User: Which surface of the target, a DUF6881 domain-containing protein from Jatrophihabitans sp. GAS493, does this antibody Fv cover?

Target: MPIVPVHFIAHWHHDDPNDPIRIYEEVGDDRTELRKVEEFRDGTLARADSINDGPTSLTWEPMPDIVEIEDQPDFSVELISAEQFEATWTQASDPVL

Starting Fv: VH: EVQLQESGTELVKPGASVKISCKASGYTTSLVYLHWVKQRPEQGLEWIGYIYENLGTTKYNEKFKVKATLTADQSSSTAYMQLNSLTSEDSAVYFCKRFSFFRPPMEYWGQGTTLTVSS VL: DIELTQSPSSLSASLGGKVTITCKASQDIYGHFGWYQHKPGKGPRLLIHYSSRLTPGIPSRFRGSGSGRDYSFSISNLEGGDIATYYCLQAYDGTTFGGGTKLEIK

Computed backbone of the complex, before any changes:
């Protein structure tokens, strides 16, 4: 049976240059985090999936629901298409560190 | 580095209540769940529940829903667990665990609070 | 409630050896399964998550496998620092720990 993941951006409102300001999410219907990309204020991208991590990694606890994320005072959520996620994912591949 | 400092060892009488604290120092984020875990030497580990400190939202293991009350003070980065109507079965080491979902996902554990309930 | 049956309750092994610990869930948990190490005086440490994925910083001599209800954990090339109690864990519906396995190294 095909599984259609949900894609969204968690916008994280803060002033710390060391924290991401956008977190692009691909989340399964069982709330498993499948892939993510973290975007920092300077435009730097870090990504992770189930096989490869780098400066970031996937959560091992089930992701909060979108409603729960959006209830957080410093977060807002924007639904995006699979194509928008994939574009950002590809942009994040092979960052020079 | 993030460190979790729990309150010290407690010796209490049956029937009393106790409030255990867990203070975070170092780096903190706003999307953080703080869990409590009970450890008895012969019975292993049991999850009590968690609290999201910013909103005070909680989830409990049903077994502990009456026994434990989780609260937090975001301004001091301190979470609390109150245990009520203490019995010898509540004698245990209690750990707090901090889990953050972004940047990357991380968990940090306190060193535990030993609670002894004796008559 | 989801129950975890962890076996054995204790193990004794030699330095450089290998041990295996098993855990059976009372229902399918769809990979929301992990393994913790606990040493006295310290908080537990997550070694394996999602059945087989190493937590960042954990050596590859720690390994997990399994699916459905049946899960397995092994430690190869045992070191004195591996003396600990090991717990399986499910995180599918709430959290449940197995009964633990106390590892001694002679």
């Amino acid at each position: 049976m095909p599984i259609v993941p949900v894609h969204f951006i968690a916008h994280w409102h803060h002033d710390d240059p060391n924290d991401p300001i956008r977190i692009y999410e691909e989340v399964g219907d069982d709330r498993t985090e499948l892939r993510k990309v973290e975007e920092f204020r300077d435009g730097t991208l870090a990504r992770a999936d189930s096989i490869n991590d780098g400066p970031t990694s996937l959560t091992w606890e089930p992701m909060p629901d979108i409603v729960e994320i959006e209830d957080q005072p410093d977060f807002s959520v924007e639904l995006i298409s699979a194509e928008q996620f994939e574009a950002t994912w590809t942009q994040a591949s092979d960052p020079v560190l | 580095e993030v460190q979790l400092q729990e309150s010290g060892t407690e010796l209490v009488k049956p029937g009393a209540s106790v409030k255990i604290s867990c203070k975070a120092s170092g780096y903190t984020t706003s999307l953080v769940y703080l869990h409590w875990v009970k450890q008895r030497p012969e019975q292993g580990l049991e999850w009590i529940g968690y609290i999201y400190e910013n909103l005070g939202t909680t989830k409990y293991n049903e077994k502990f829903k009456v026994k434990a009350t989780l609260t937090a003070d975001q301004s001091s980065s301190t979470a609390y667990m109150q245990l009520n109507s203490l019995t010898s079965e509540d004698s245990a080491v209690y750990f707090c665990k901090r889990f953050s979902f972004f940047r990357p996902p991380m968990e940090y554990w306190g060193q535990g609070t030993t609670l002894t309930v004796s008559s | 409630d989801i129950e975890l049956t962890q076996s054995p309750s204790s193990l004794s092994a030699s330095l450089g050896g290998k041990v295996t610990i098993t855990c059976k869930a009372s229902q399918d948990i769809y990979g929301h399964f992990g393994w913790y190490q606990h040493k006295p005086g310290k908080g537990p440490r997550l070694l394996i998550h999602y059945s087989s994925r190493l937590t960042p910083g954990i050596p590859s001599r720690f390994r997990g496998s399994g699916s459905g209800r049946d899960y397995s954990f092994s430690i190869s090339n045992l070191e004195g620092g591996d003396i600990a109690t090991y717990y399986c864990l499910q995180a599918y519906d709430g959290t449940t720990f197995g009964g633990g396995t106390k590892l001694e190294i002679k």

Model: It covers the loop from S57 to P64, the stretch from D71 to F75, and a patch including W12, D19 and I23. All structures and binding effects here are model predictions, not experimental findings. Numbering runs sequentially along each chain. Binder residues are marked heavy or light, and unmarked ones are the target's. Each mutant is compared with the template, the best design so far.

User: Heavy L31 touches Q72, heavy F99 lies against T59, W60 and E61, and light Y92 has no steady contact. Is binding diminished in heavy L31->A + heavy F99->Y + light Y92->R?

Model: No, predicted binding is enhanced, making this the template. Heavy A31 meets F75, heavy Y99 hydrogen-bonds to T59 and W60, and light R92 forms a salt bridge with D30 and a hydrogen bond with T32. The polar links may help, but no change is isolated.

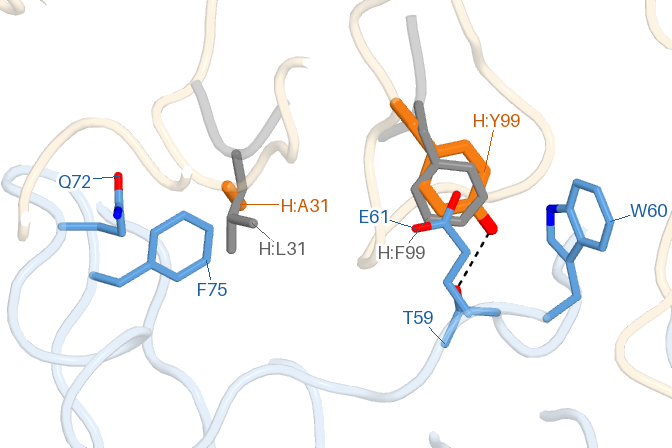
Heavy F99->Y and heavy L31->A near T59, W60, E61, Q72 and F75, with old side chains gray, new ones orange and target residues blue. Here and below, any dashes link polar atoms that lie close in one sampled model; the text goes by what most predictions agree on, which may be fewer bonds.

User: Heavy T57 hydrogen-bonds to E68, heavy F101 touches M63 and P64, and light A91 touches W60 and E61. What's the outcome of heavy T57->G + heavy F101->Y + light A91->V?

Model: A predicted improvement, and all three carry forward. Heavy G57 only grazes E68, which gains a hydrogen bond from heavy Y52. The other two keep their partners, perhaps fitting more snugly.

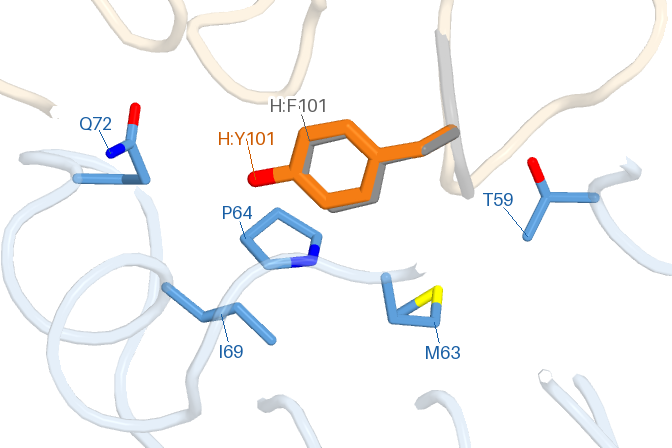
Heavy F101->Y near M63 and P64.

User: Heavy Y99 hydrogen-bonds to T59 and W60's backbone, light F33 grazes W60, and light R92 pairs with D30. Is heavy Y99->F + light F33->L + light R92->Y likely to be stickier?

Model: No, it is predicted to be far less sticky. Light L33 still grazes W60, but the hydrogen bonds and salt bridge vanish, plausibly the main cost.

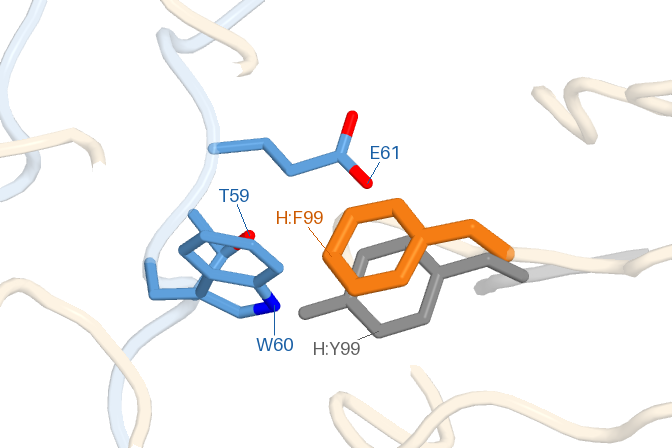
Heavy Y99->F near T59, W60 and E61.

User: Heavy E53 skims Q72, while heavy F102 nestles among A10, I23, E25, M63, I69 and F75. Estimate the effect of heavy E53->Y + heavy Y99->F + heavy F102->Y.

Model: Predicted binding is greatly impaired. Heavy Y53 finds no steady partner, heavy F99 lacks the hydrogen bonds, and heavy Y102 keeps only I23 and F75. A hydroxyl may suit that largely nonpolar pocket poorly, though the blame cannot be apportioned.

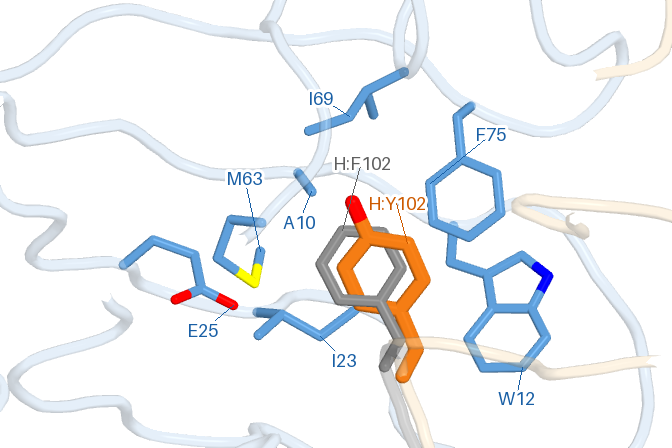
Heavy F102->Y among A10, I23, M63, I69 and F75.

User: Heavy H35 hydrogen-bonds to E61. Does heavy H35->Y compromise recognition?

Model: Yes, in the model it does. Tyrosine keeps the bond, but heavy Y33 loses its packing against E61 and P64, suggesting that the larger ring crowds its neighbors.

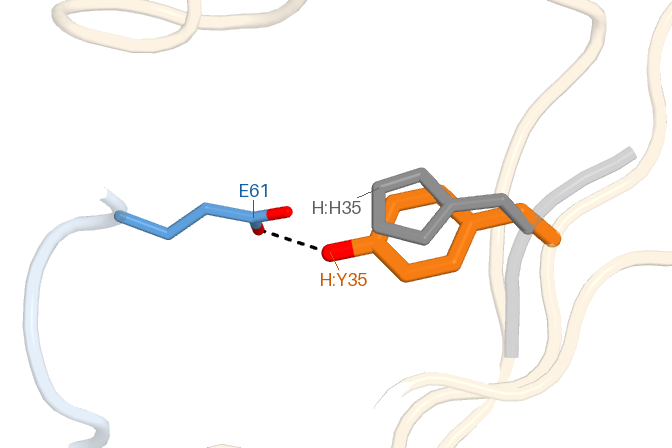
Heavy H35->Y beside E61.

User: Heavy K97 forms a salt bridge with E61. What happens with heavy K97->H?

Model: Predicted binding deteriorates. Histidine makes no steady contact, probably being too short and too seldom charged to replace lysine.

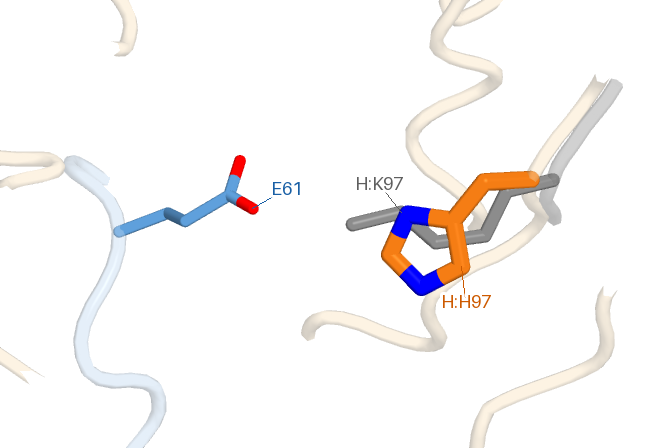
Heavy K97->H beside E61.

User: Heavy Y99 rests on W60 and E61 while hydrogen-bonding to that loop. Is binding diminished in heavy Y99->K?

Model: Yes, the prediction is sharply diminished binding. Lysine gains a salt bridge with E61 but loses T59 and W60. Charge apparently cannot replace the ring and hydroxyl.

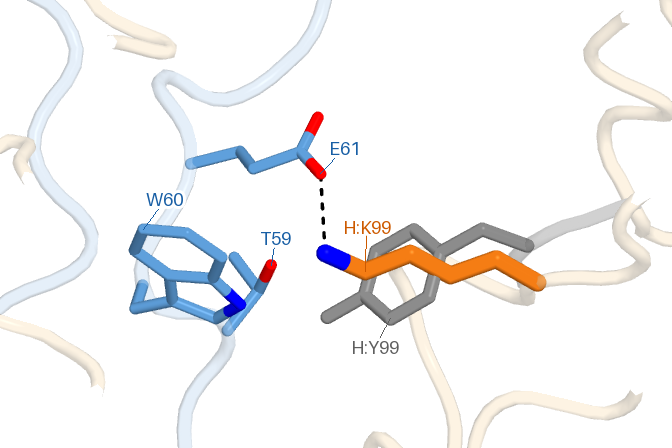
Heavy Y99->K near T59, W60 and E61.

User: Heavy R103 touches W12 and P20, hydrogen-bonds to N18's backbone, and pairs with D19 and E38. What's the outcome of heavy R103->K?

Model: A predicted improvement, giving a new template. Lysine keeps just W12 and the D19 salt bridge, so the contacts do not explain the gain.

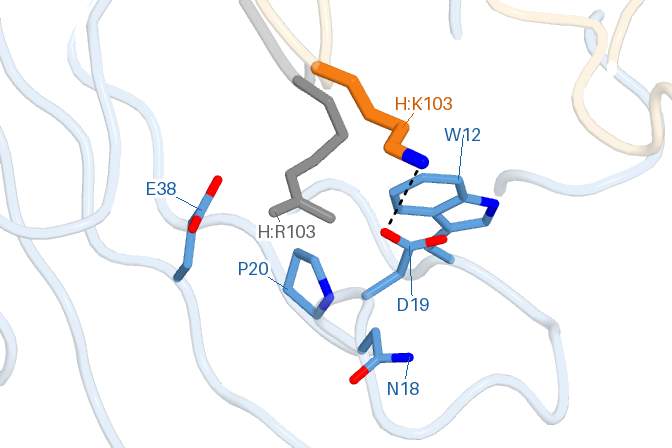
Heavy R103->K near W12, D19 and E38.

User: Heavy T29 touches W12 and hydrogen-bonds to D74, heavy L55 lies against E68 and D71, and heavy K103 pairs with D19. Is heavy T29->S + heavy L55->Y + heavy K103->R likely to be stickier?

Model: No, less sticky in the prediction. The pose shifts, heavy S29 has no steady contact, and heavy Y55 moves to P73. Heavy R103 regains its wider network, which seemingly does not compensate.

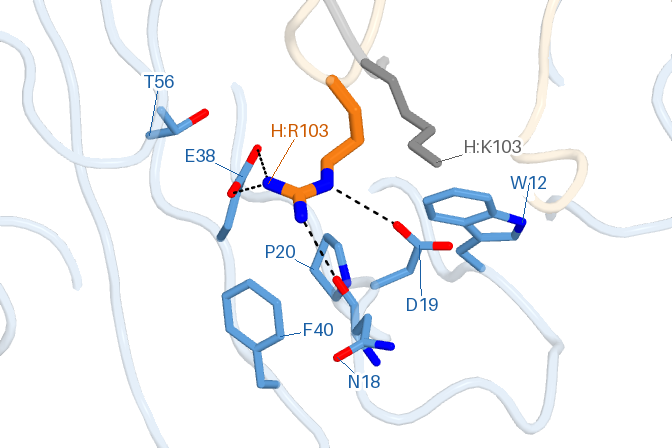
Heavy K103->R near W12, D19, E38 and F40.

User: Heavy G57 has no steady contact. Estimate the effect of heavy G57->T.

Model: Predicted binding is maintained, and the template keeps glycine. Threonine touches and hydrogen-bonds to E68, perhaps merely replacing water.

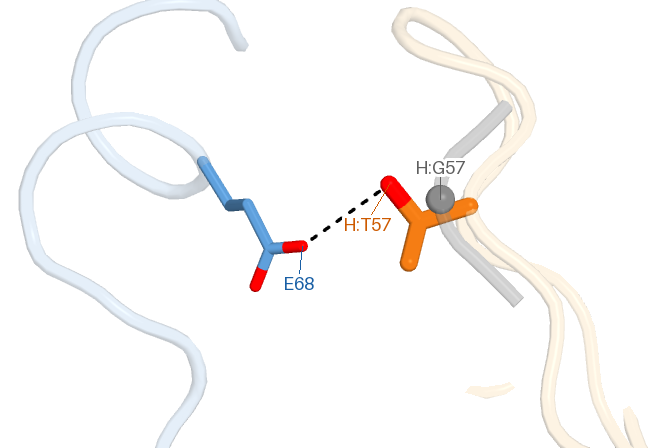
Heavy G57->T beside E68.

User: Heavy L55 contacts E68 and D71. Does heavy L55->Y alone compromise recognition?

Model: Yes, modelled recognition suffers. Tyrosine retains only D71, so compact leucine probably fits this helix better.

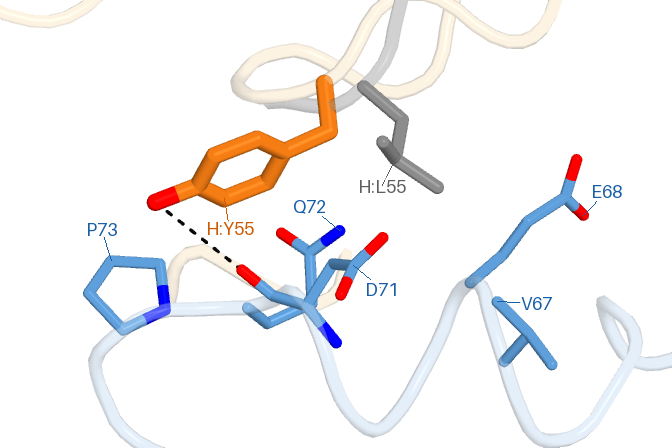
Heavy L55->Y near E68 and D71.

User: Light V91 sits against W60 and E61. What happens with light V91->K?

Model: Binding is expected to deteriorate. Lysine keeps both and adds an E61 salt bridge, but heavy S30 and heavy A31 lose their contacts with Q72, P73 and F75 or trade partners. The long, charged chain may unsettle the fit.

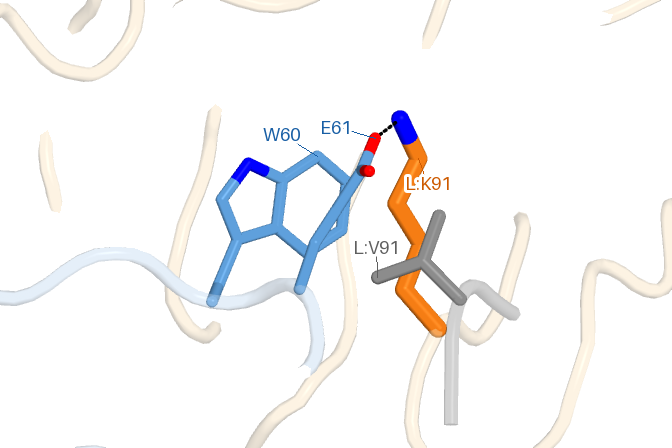
Light V91->K beside W60 and E61.

User: Heavy Y101 covers M63 and P64, light G34 grazes W60, and light V91 contacts W60 and E61. Is binding diminished in heavy Y101->G + light G34->Y + light V91->Y?

Model: Yes, severely in the model, and the pose is different. Heavy G101 and light Y91 only skim the target, and light Y34 has no steady contact. Removing one ring and crowding W60 with two others could both contribute.

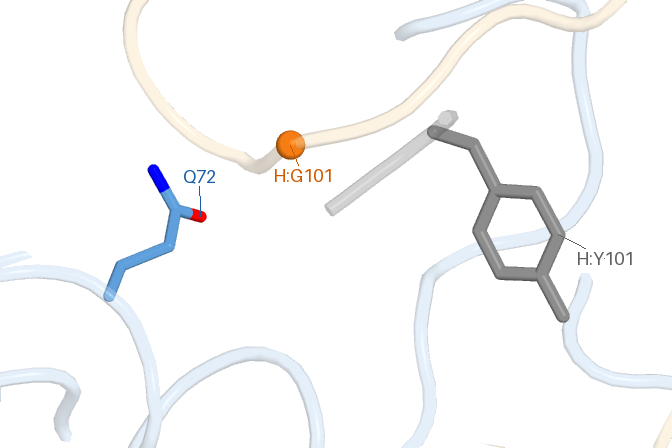
Heavy Y101->G near Q72, with the old binder overlaid on the new pose.

User: Heavy P104 lies against L58 and T59. What's the outcome of heavy P104->K?

Model: A large predicted reduction. Lysine touches T56 instead. Proline's rigidity probably helps shape the heavy CDR3 loop.

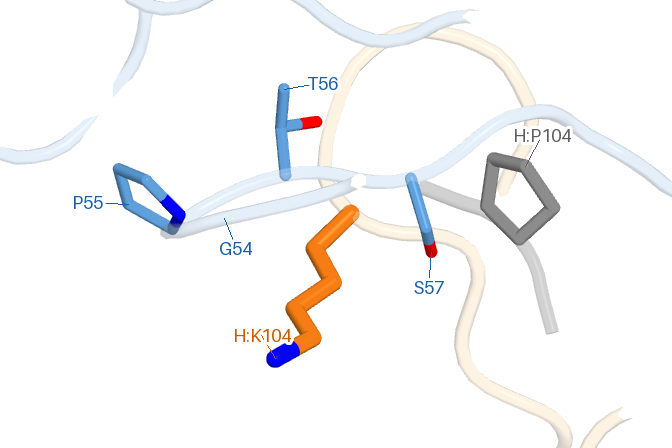
Heavy P104->K near T56 and S57, with the old binder overlaid on the new pose.

User: Heavy Y52 touches P64 and E68. Is heavy Y52->I likely to be stickier?

Model: Yes, it is predicted to be stickier and becomes the template. Isoleucine has the same partners, so the contacts leave the gain unexplained.

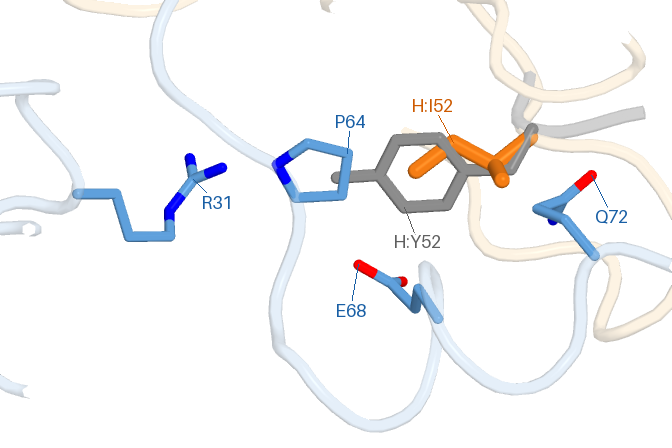
Heavy Y52->I near P64 and E68.

User: Heavy G57 now grazes E68. Estimate the effect of heavy G57->T on this template.

Model: Predicted binding is again maintained, so glycine stays. The E68 hydrogen bond returns, seemingly worth little, while heavy L55 loses V67.

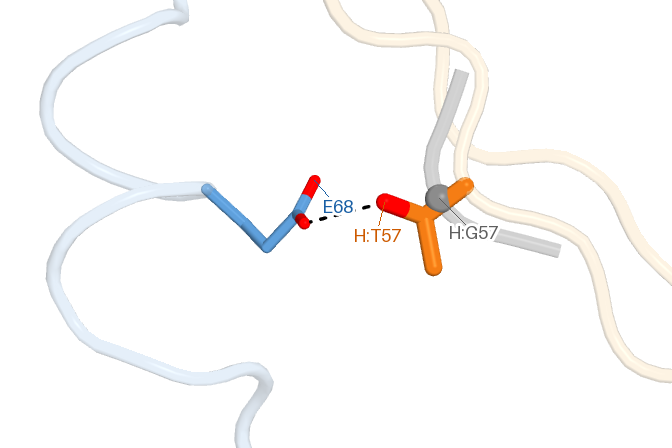
Heavy G57->T beside E68.

User: Heavy T29 touches W12 and hydrogen-bonds to D74. Does heavy T29->S alone compromise recognition?

Model: Yes, computed recognition is compromised. Serine keeps W12 but loses the D74 bond, perhaps because threonine's methyl helps orient the hydroxyl.

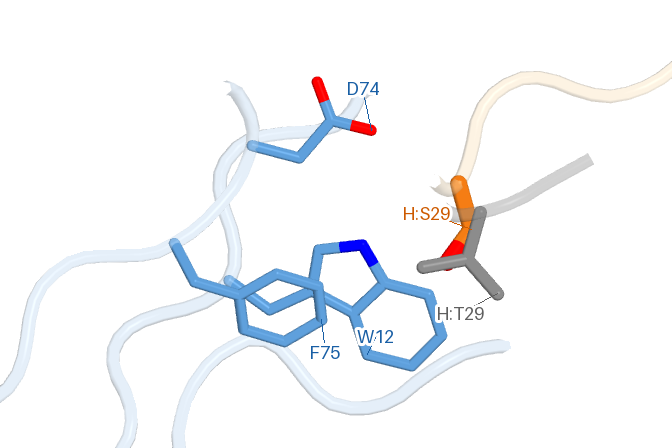
Heavy T29->S near W12 and D74.

User: Which design is best overall, and what does this target want?

Model: The template that acquires heavy Y52->I has a confidently modelled interface and far better predicted binding than the start.

Final Fv: VH: EVQLQESGTELVKPGASVKISCKASGYTTSAVYLHWVKQRPEQGLEWIGYIIENLGGTKYNEKFKVKATLTADQSSSTAYMQLNSLTSEDSAVYFCKRYSYFKPPMEYWGQGTTLTVSS VL: DIELTQSPSSLSASLGGKVTITCKASQDIYGHFGWYQHKPGKGPRLLIHYSSRLTPGIPSRFRGSGSGRDYSFSISNLEGGDIATYYCLQVRDGTTFGGGTKLEIK

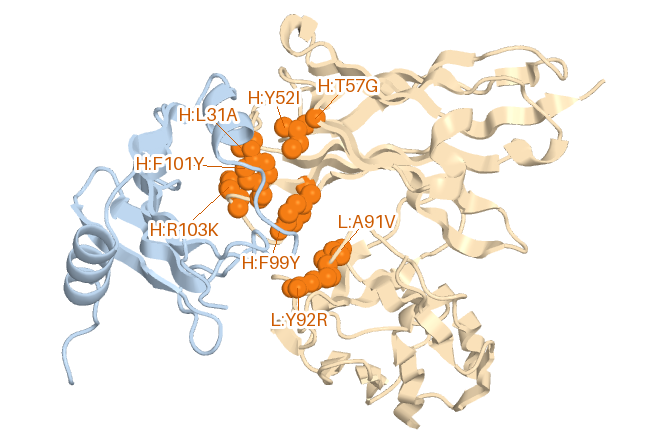
The final complex, with the target pale blue, the binder pale orange and side chains differing from the start as orange spheres.

Around T59, W60 and E61, the predictions favor tyrosine at heavy 99, lysine at heavy 97, histidine at heavy 35 and proline at heavy 104, with valine over lysine at light 91. Elsewhere they favor threonine at heavy 29 for D74, lysine at heavy 103 for D19, and aliphatic side chains at heavy 52 and 55 for P64 and the adjoining helix. Heavy 57 accepts glycine or threonine.

Heavy F102 in the nonpolar pocket, heavy Y101 over M63 and P64, and light R92 opposite D30 also carry the modelled interface, though they are only varied in combinations. The predictions argue against tyrosine at heavy 35 or 55, and against lysine at heavy 99 or light 91, where an extra salt bridge to E61 comes with a poorer outcome.